# Substitutions in a minibinder against a Rhodococcus PH domain-containing protein

The target is a PH (Pleckstrin Homology) domain-containing protein from Rhodococcus.

Target sequence: MAELKRSETDLNVTFTWWEALLVRRTELVIPRSSIARVDVLPGWTSEILGFRNGLVISKFLKVGTFTHPRGITRLVVMRRGEPLLRIVLRGQTAGDEFDELLISASNANDIGGVLQQVQQS

Starting binder sequence: DDDLSEEDEALFLSAIDAAAENLRDDPESGRRFVRLLQDLSEAYQEAARGGREARREVLRRFVEQVRSLLEENS

This is the structural model for those sequences.
């Protein structure tokens, strides 16, 4: 599964070798200043997804870039049985490829908790 | 009614884990594994119209294909 690491300035998402082939990158570096909201979810839920494009094995695995009819573009790397981190990015960052990230990781609860605390300052 | 059993879920997810563990040092086999995943995604969406047994058959075939790929690489 993808790995989450934080620093003072960034959140780094590192993908496994097979996930990287699907999302066409080995990591994604997200400035913490670009994060508008962080939600931590206990696991997979169909109510959060809303999309039908990309690599999808319903209820088990979703990997890729998914565009909602309203124009919201999400990077999704999600697997059943893992905590899920939802990251909403600020819309004023021109050139950003994604509006939201949905990332399954074993440390999603820990990272999400830290990010939520900083966002409230 | 549309949910697969815990056994089918575990079989599918463990096949992915086995490929991730055993193919990481072989780019050729790795690309083949990713292609199997993409083919599964398409077949699974089509099988959704055929109900639970059709989805189970598509997943079982994927697991067999992964097993075959791992044997070639051993």
């Amino acid at each position: 599964m993808a790995e989450l690491k934080r620093s003072e300035t960034d959140l780094n998402v590192t993908f496994t070798w097979w996930e990287a082939l699907l999302v066409r990158r080995t990591e994604l570096v997200i400035p913490r200043s670009s994060i508008a909201r962080v939600d931590v979810l206990p696991g997979w839920t169909s109510e959060i997804l809303g999309f039908r494009n990309g690599l999808v094995i319903s209820k088990f695995l979703k990997v890729g870039t998914f565009t909602h009819p309203r124009g919201i573009t999400r990077l999704v790397v999600m697997r059943r049985g893992e905590p899920l981190l939802r990251i909403v990015l600020r819309g004023q960052t021109a050139g950003d490829e994604f509006d939201e990230l949905l990332i399954s990781a074993s440390n999603a609860n820990d990272i999400g908790g830290v990010l939520q605390q900083v966002q409230q300052s | 009614d549309d949910d697969l059993s815990e056994e089918d879920e575990a079989l599918f997810l463990s096949a992915i884990d086995a490929a991730a563990e055993n193919l990481r040092d072989d780019p050729e086999s790795g690309r083949r594994f990713v292609r199997l995943l993409q083919d599964l995604s398409e077949a699974y969406q089509e099988a959704a119209r055929g109900g639970r047994e059709a989805r189970r058959e598509v997943l079982r075939r994927f697991v067999e294909q992964v097993r075959s790929l791992l044997e070639e690489n051993s």

All structures and binding outcomes described here come from computation rather than measurement.

## Trial 1: L13M, A20G, L23M

Substituting L13M, A20G and L23M into the starting binder gives a predicted loss, so the start remains the current lead. M13 still rests against the target's R79, and G20 and M23 keep their contacts with its W17. Elsewhere, binder D3 loses its salt bridge to target K59, and binder Q38 leaves target L22. Glycine and flexible methionines may make the binder less rigid, though the contacts do not establish this.

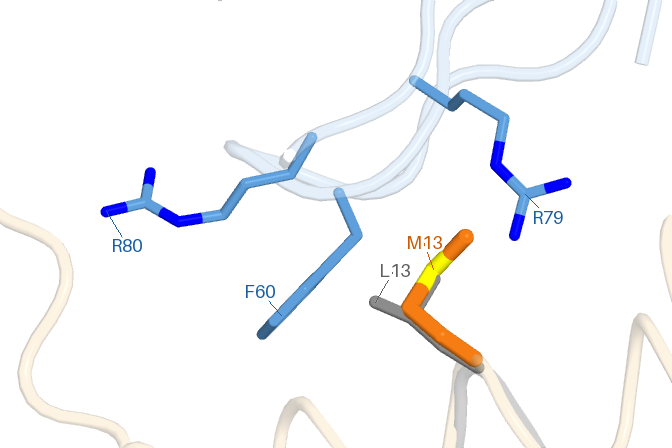
L13M near target F60, R79 and R80, with the old side chain gray, the new one orange and target residues blue. In every panel, a dashed line is a polar contact in that particular model; the description keeps to bonds found in a majority of the models.

## Trial 2: D1S, V34I, G50L

D1S, V34I and G50L bring a predicted gain, and all three enter the current lead. Only position 34, in helix 2, steadily touches the target, meeting W18, L21 and L22 both before and after. Isoleucine's extra carbon may fill this hydrophobic patch better, but no new contact explains the result.

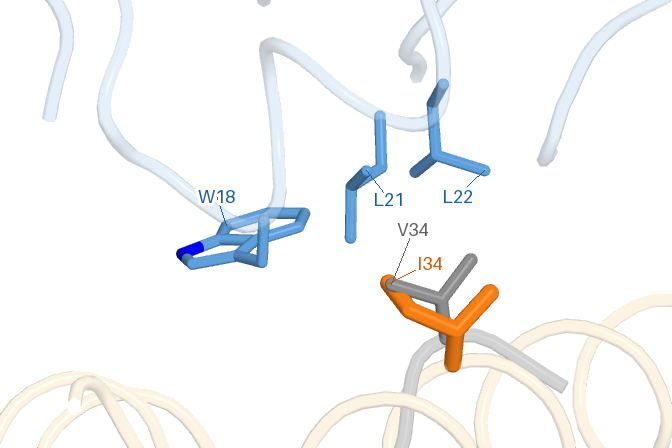
V34I beside target W18, L21 and L22.

## Trial 3: L13I, G30R, I34T

A large predicted loss follows L13I, G30R and I34T. The smaller, polar T34 keeps target L21 but gives up W18 and L22, and I13 only grazes target R79. Although R30 reaches the target's W17, binder L23 leaves it, and binder S41 loses its hydrogen bond to the backbone of target V56. Thinner hydrophobic packing is a plausible cause.

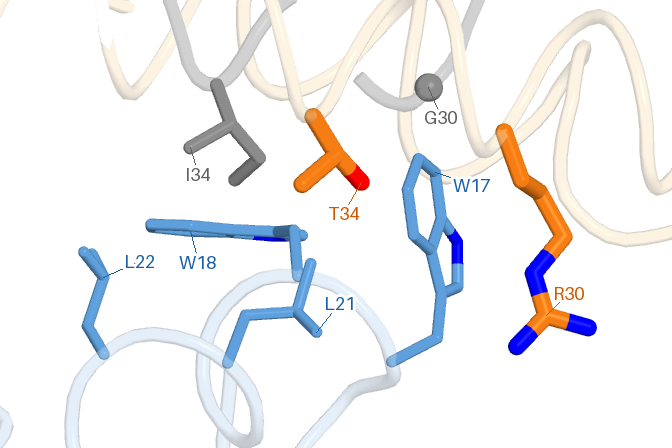
I34T and G30R with target W17, W18, L21 and L22.

## Trial 4: I16V, Q38R, L40R, L59F

With I16V, Q38R, L40R and L59F, the predicted loss is large. The variant has no reliable placement on the target, so its contacts are unknown. In the current lead, I16, L40 and L59 cover the target's W18, I57 and F60, respectively. Putting charged arginine against nonpolar I57 is one possible problem.

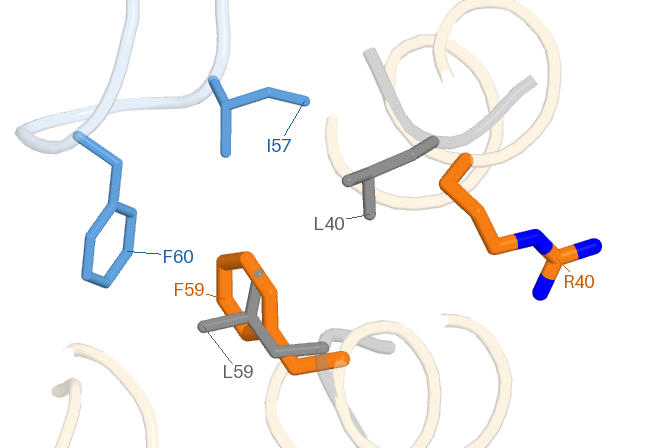
L59F and L40R near target I57 and F60.

## Trial 5: F12M, L23W, G30V

F12M, L23W and G30V also produce a large predicted loss, with no dependable model of the complex. The ring of binder F12 lies against target I57 and F60 in the current lead, while positions 23 and 30 flank target W17. Enlarging both flanking residues could crowd that tryptophan.

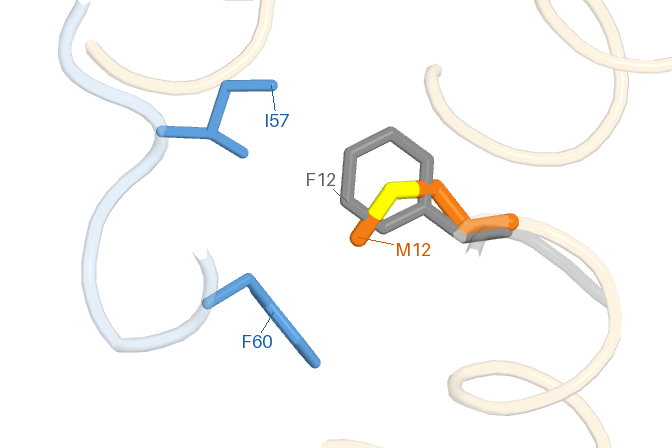
F12M beside target I57 and F60.

## Trial 6: L23E, L37I, Q38N

The combination of L23E, L37I and Q38N yields a large predicted loss. Its binding geometry is uncertain, but the old contacts offer clues. Glutamate puts a charge where leucine meets the target's W17. Isoleucine branches closer to the backbone than leucine, and may fit target W18 and L55 less well from position 37.

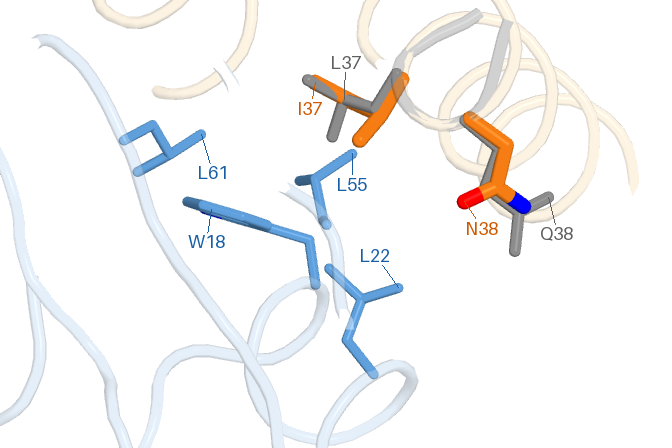
L37I and Q38N, overlaid on the earlier design's pose, with target W18, L22, L55 and L61.

## Trial 7: S1T, L13E, F33R

For S1T, L13E and F33R, the outcome is a large predicted loss, and the binder cannot be placed reliably. Glutamate might seem a natural partner for the target's R79, but it replaces leucine's nonpolar contact there. F33R likewise trades a ring lying against target W17 and W18 for a charge. Either change could undermine the packing.

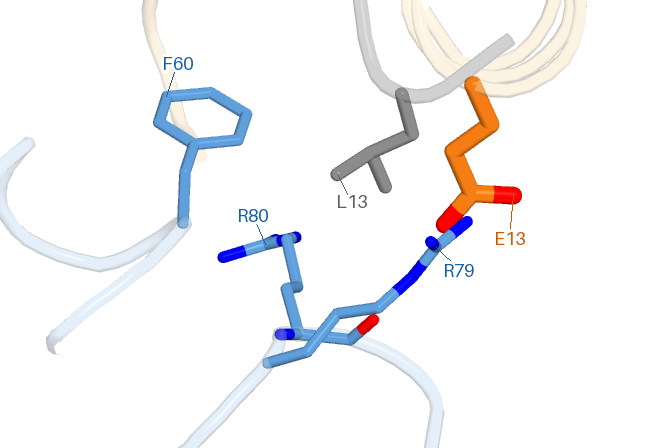
L13E, overlaid on the earlier design's pose, with target F60, R79 and R80.

## Trial 8: A20Y, Q38L, Y44Q, L59W

A20Y, Q38L, Y44Q and L59W together cause a large predicted loss. No trustworthy arrangement emerges to show why. Binder A20 is close enough to target W17 for a backbone hydrogen bond, so tyrosine may lack room. Y44Q removes a ring from target I57 and S58, and L59W adds bulk beside target F60.

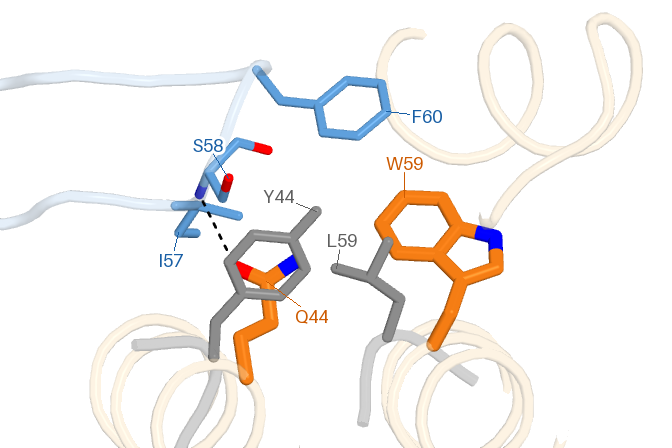
Y44Q and L59W near target I57, S58 and F60.

## Trial 9: L13F, R24K, S41G, L59V

Introducing L13F, R24K, S41G and L59V leads to a large predicted loss. F13 reaches the target's F60 as well as R79, and K24 stays on target W17. However, G41 lacks serine's hydrogen bond to the backbone of target V56, and the shorter V59 loses target F60. These missing contacts may outweigh the added ones.

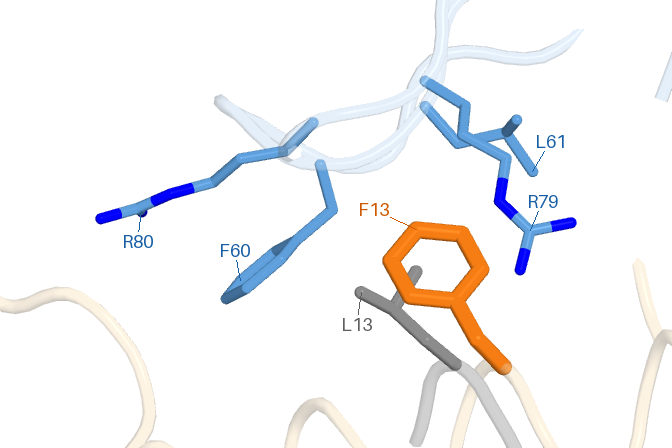
L13F with target F60, L61, R79 and R80.

## Trial 10: L13F, G30Q, Q38F, S74Q

L13F, G30Q, Q38F and S74Q deliver a predicted gain and are carried into the current lead. F13 spans the target's F60, R79 and R80, where leucine touched only R79. F38 covers target L22, G54 and L55, a surface that glutamine hardly reached. Q30 settles against target W17, and binder A19 gains a backbone hydrogen bond to it. Q74 makes no lasting contact.

Broader nonpolar coverage probably helps. Since L13F appears in trial 9 too, its presence alone does not decide the outcome.

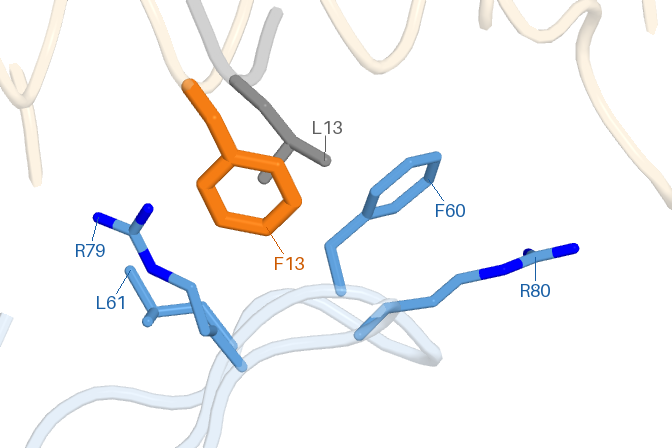
L13F among target F60, L61, R79 and R80.

## Trial 11: Q30Y, F33M, L40N

The predicted loss from Q30Y, F33M and L40N is large, and the complex cannot be modelled with confidence. Positions 30 and 33 both meet the target's W17 in the current lead, and moving the ring from 33 to 30 may spoil that fit. Polar asparagine also seems a poor replacement for leucine against target I57.

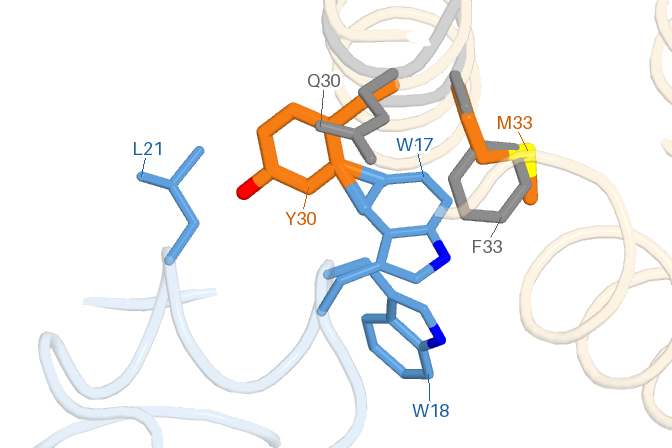
Q30Y and F33M beside target W17, W18 and L21.

## Trial 12: E9L, Y44N, E57Q

E9L, Y44N and E57Q result in a predicted gain, and the current lead takes all three. L9 gives up a salt bridge to the target's R80 but still lies against R80 and F60. N44 keeps target I57 and adds a hydrogen bond to the backbone of target S58. It vacates target F60, which binder R55 now touches. Q57 has no steady target contact. Leucine beside a ring and a short amide beside exposed backbone are both plausible contributors.

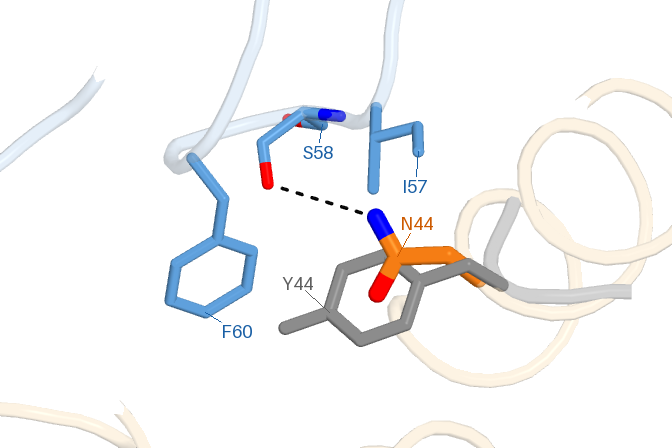
Y44N with target I57, S58 and F60.

## Trial 13: F13L, F38Y, L40G

Making F13L, F38Y and L40G incurs a large predicted loss. L13 keeps target R79 but loses F60, Y38 keeps target L22 but loses G54 and L55, and G40 no longer reaches target I57. Binder F12 picks up contacts with target I57 and F60, apparently without making up for the reduced packing at three sites.

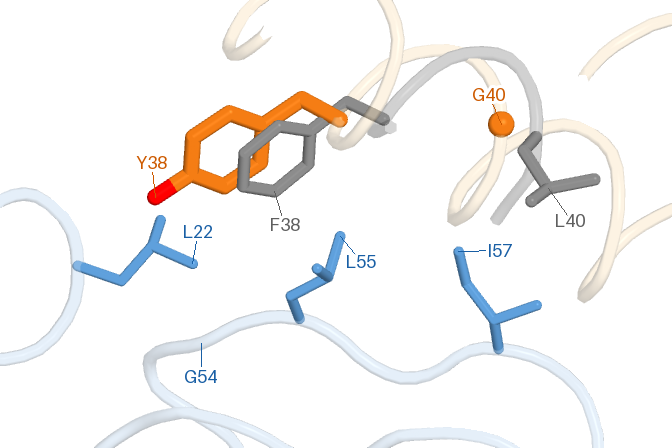
F38Y and L40G near target L22, G54, L55 and I57.

## Trial 14: D3P, A18E, R24P, N44Y

D3P, A18E, R24P and N44Y amount to a large predicted loss. The prolines remove the binder's salt bridge to target K59 and one of its contacts with target W17, and may also distort its loops. Y44 regains target F60 but forfeits the hydrogen bond to target S58, while binder R55 leaves F60. E18 stays clear of the target. With so many changes, the tyrosine cannot be singled out.

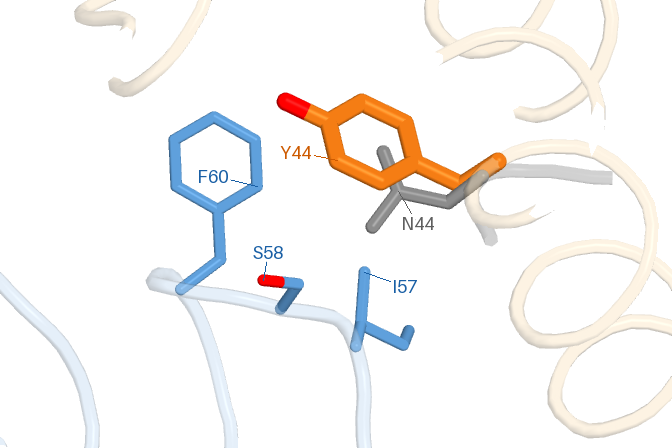
N44Y beside target I57, S58 and F60.

## Trial 15: D2E, D17M, F33L, L37M

After D2E, D17M, F33L and L37M, there is a large predicted loss and no credible bound arrangement. Neutral methionine cannot keep the salt bridge from binder D17 to target R79, whereas E2 retains the charge that pairs with target R80. The other substitutions stay hydrophobic but reshape the surface facing target W18, suggesting that shape may matter there too.

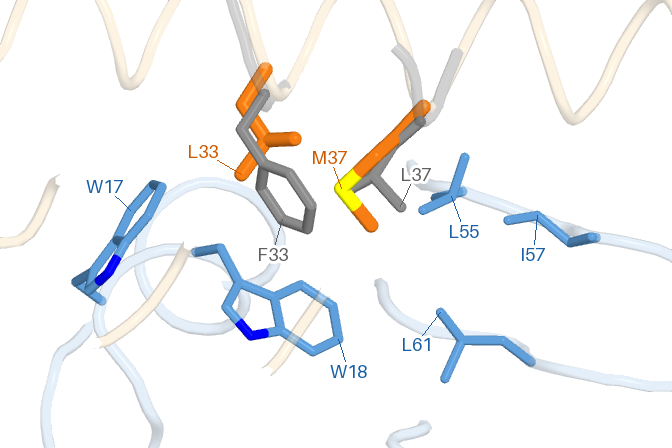
L37M and F33L with target W17, W18, L55, I57 and L61.

## Trial 16: L9R, F12W, F13L

L9R, F12W and F13L give a large predicted loss. R9 replaces leucine's packing with a positive charge close to the target's R80, where repulsion is likely. L13 again loses target F60. The larger W12 reaches target F60 and L61, but this does not rescue the combination.

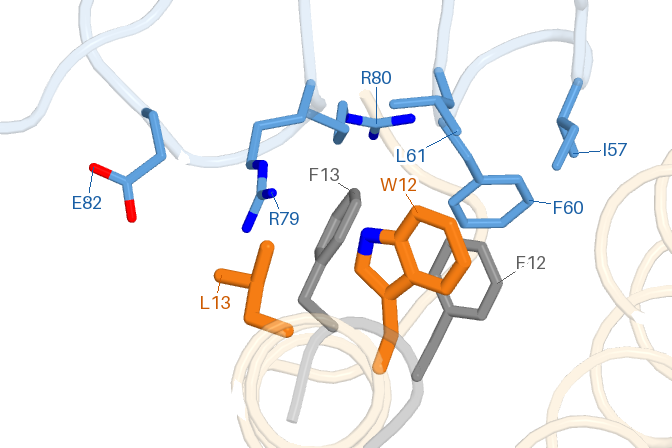
F13L and F12W among target I57, F60, L61, R79, R80 and E82.

## The final design

The best design is the one from trial 12. It carries D1S, E9L, L13F, G30Q, V34I, Q38F, Y44N, G50L, E57Q and S74Q, and shows a large predicted gain over the start, with a confidently modelled interface.

Final binder sequence: SDDLSEEDLALFFSAIDAAAENLRDDPESQRRFIRLLFDLSEANQEAARLGREARRQVLRRFVEQVRSLLEENQ

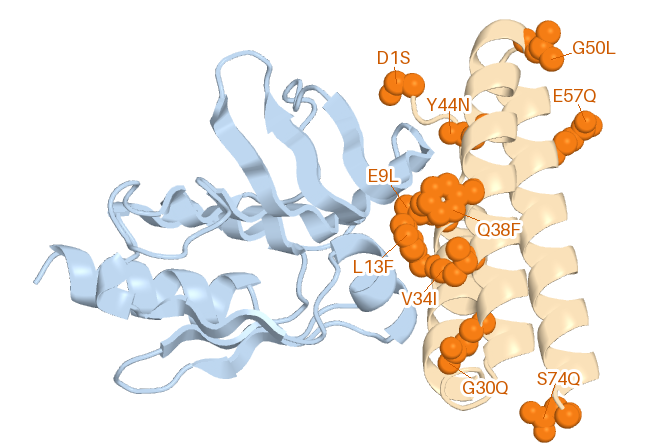
The whole final complex, with the target pale blue, the binder pale orange and side chains that differ from the start as orange spheres.

## What this target wants from a binder

Every trial changes several residues, so these preferences are inferred from combinations. The predictions favor close hydrophobic packing on the target's W17, W18, L21 and L22, supplied by binder I16, L23, F33, I34, L37 and F38. Binder R24 and Q30 add contacts with target W17, while the small A19 and A20 make backbone hydrogen bonds to it.

Along the target's strand, the predictions favor binder L37 and F38 on L55, and binder L40 on I57. Short polar side chains, binder S41 and N44, suit the backbone of target V56 and S58. Target F60 takes nonpolar partners in binder L4, L9, F13 and L59. Around these, binder D2, D3 and D17 pair with the target's R80, K59 and R79, respectively.

The predictions disfavor combinations that put charged or polar residues at binder positions 33, 34 or 40, introduce glycine at 40 or 41, add bulk at 20 or 23, or place a positive charge at 9 beside target R80. Even mild hydrophobic swaps at binder positions 33, 37 and 59 appear only in predicted losses, so the favored choice is to keep phenylalanine at 33 and leucine at the other two.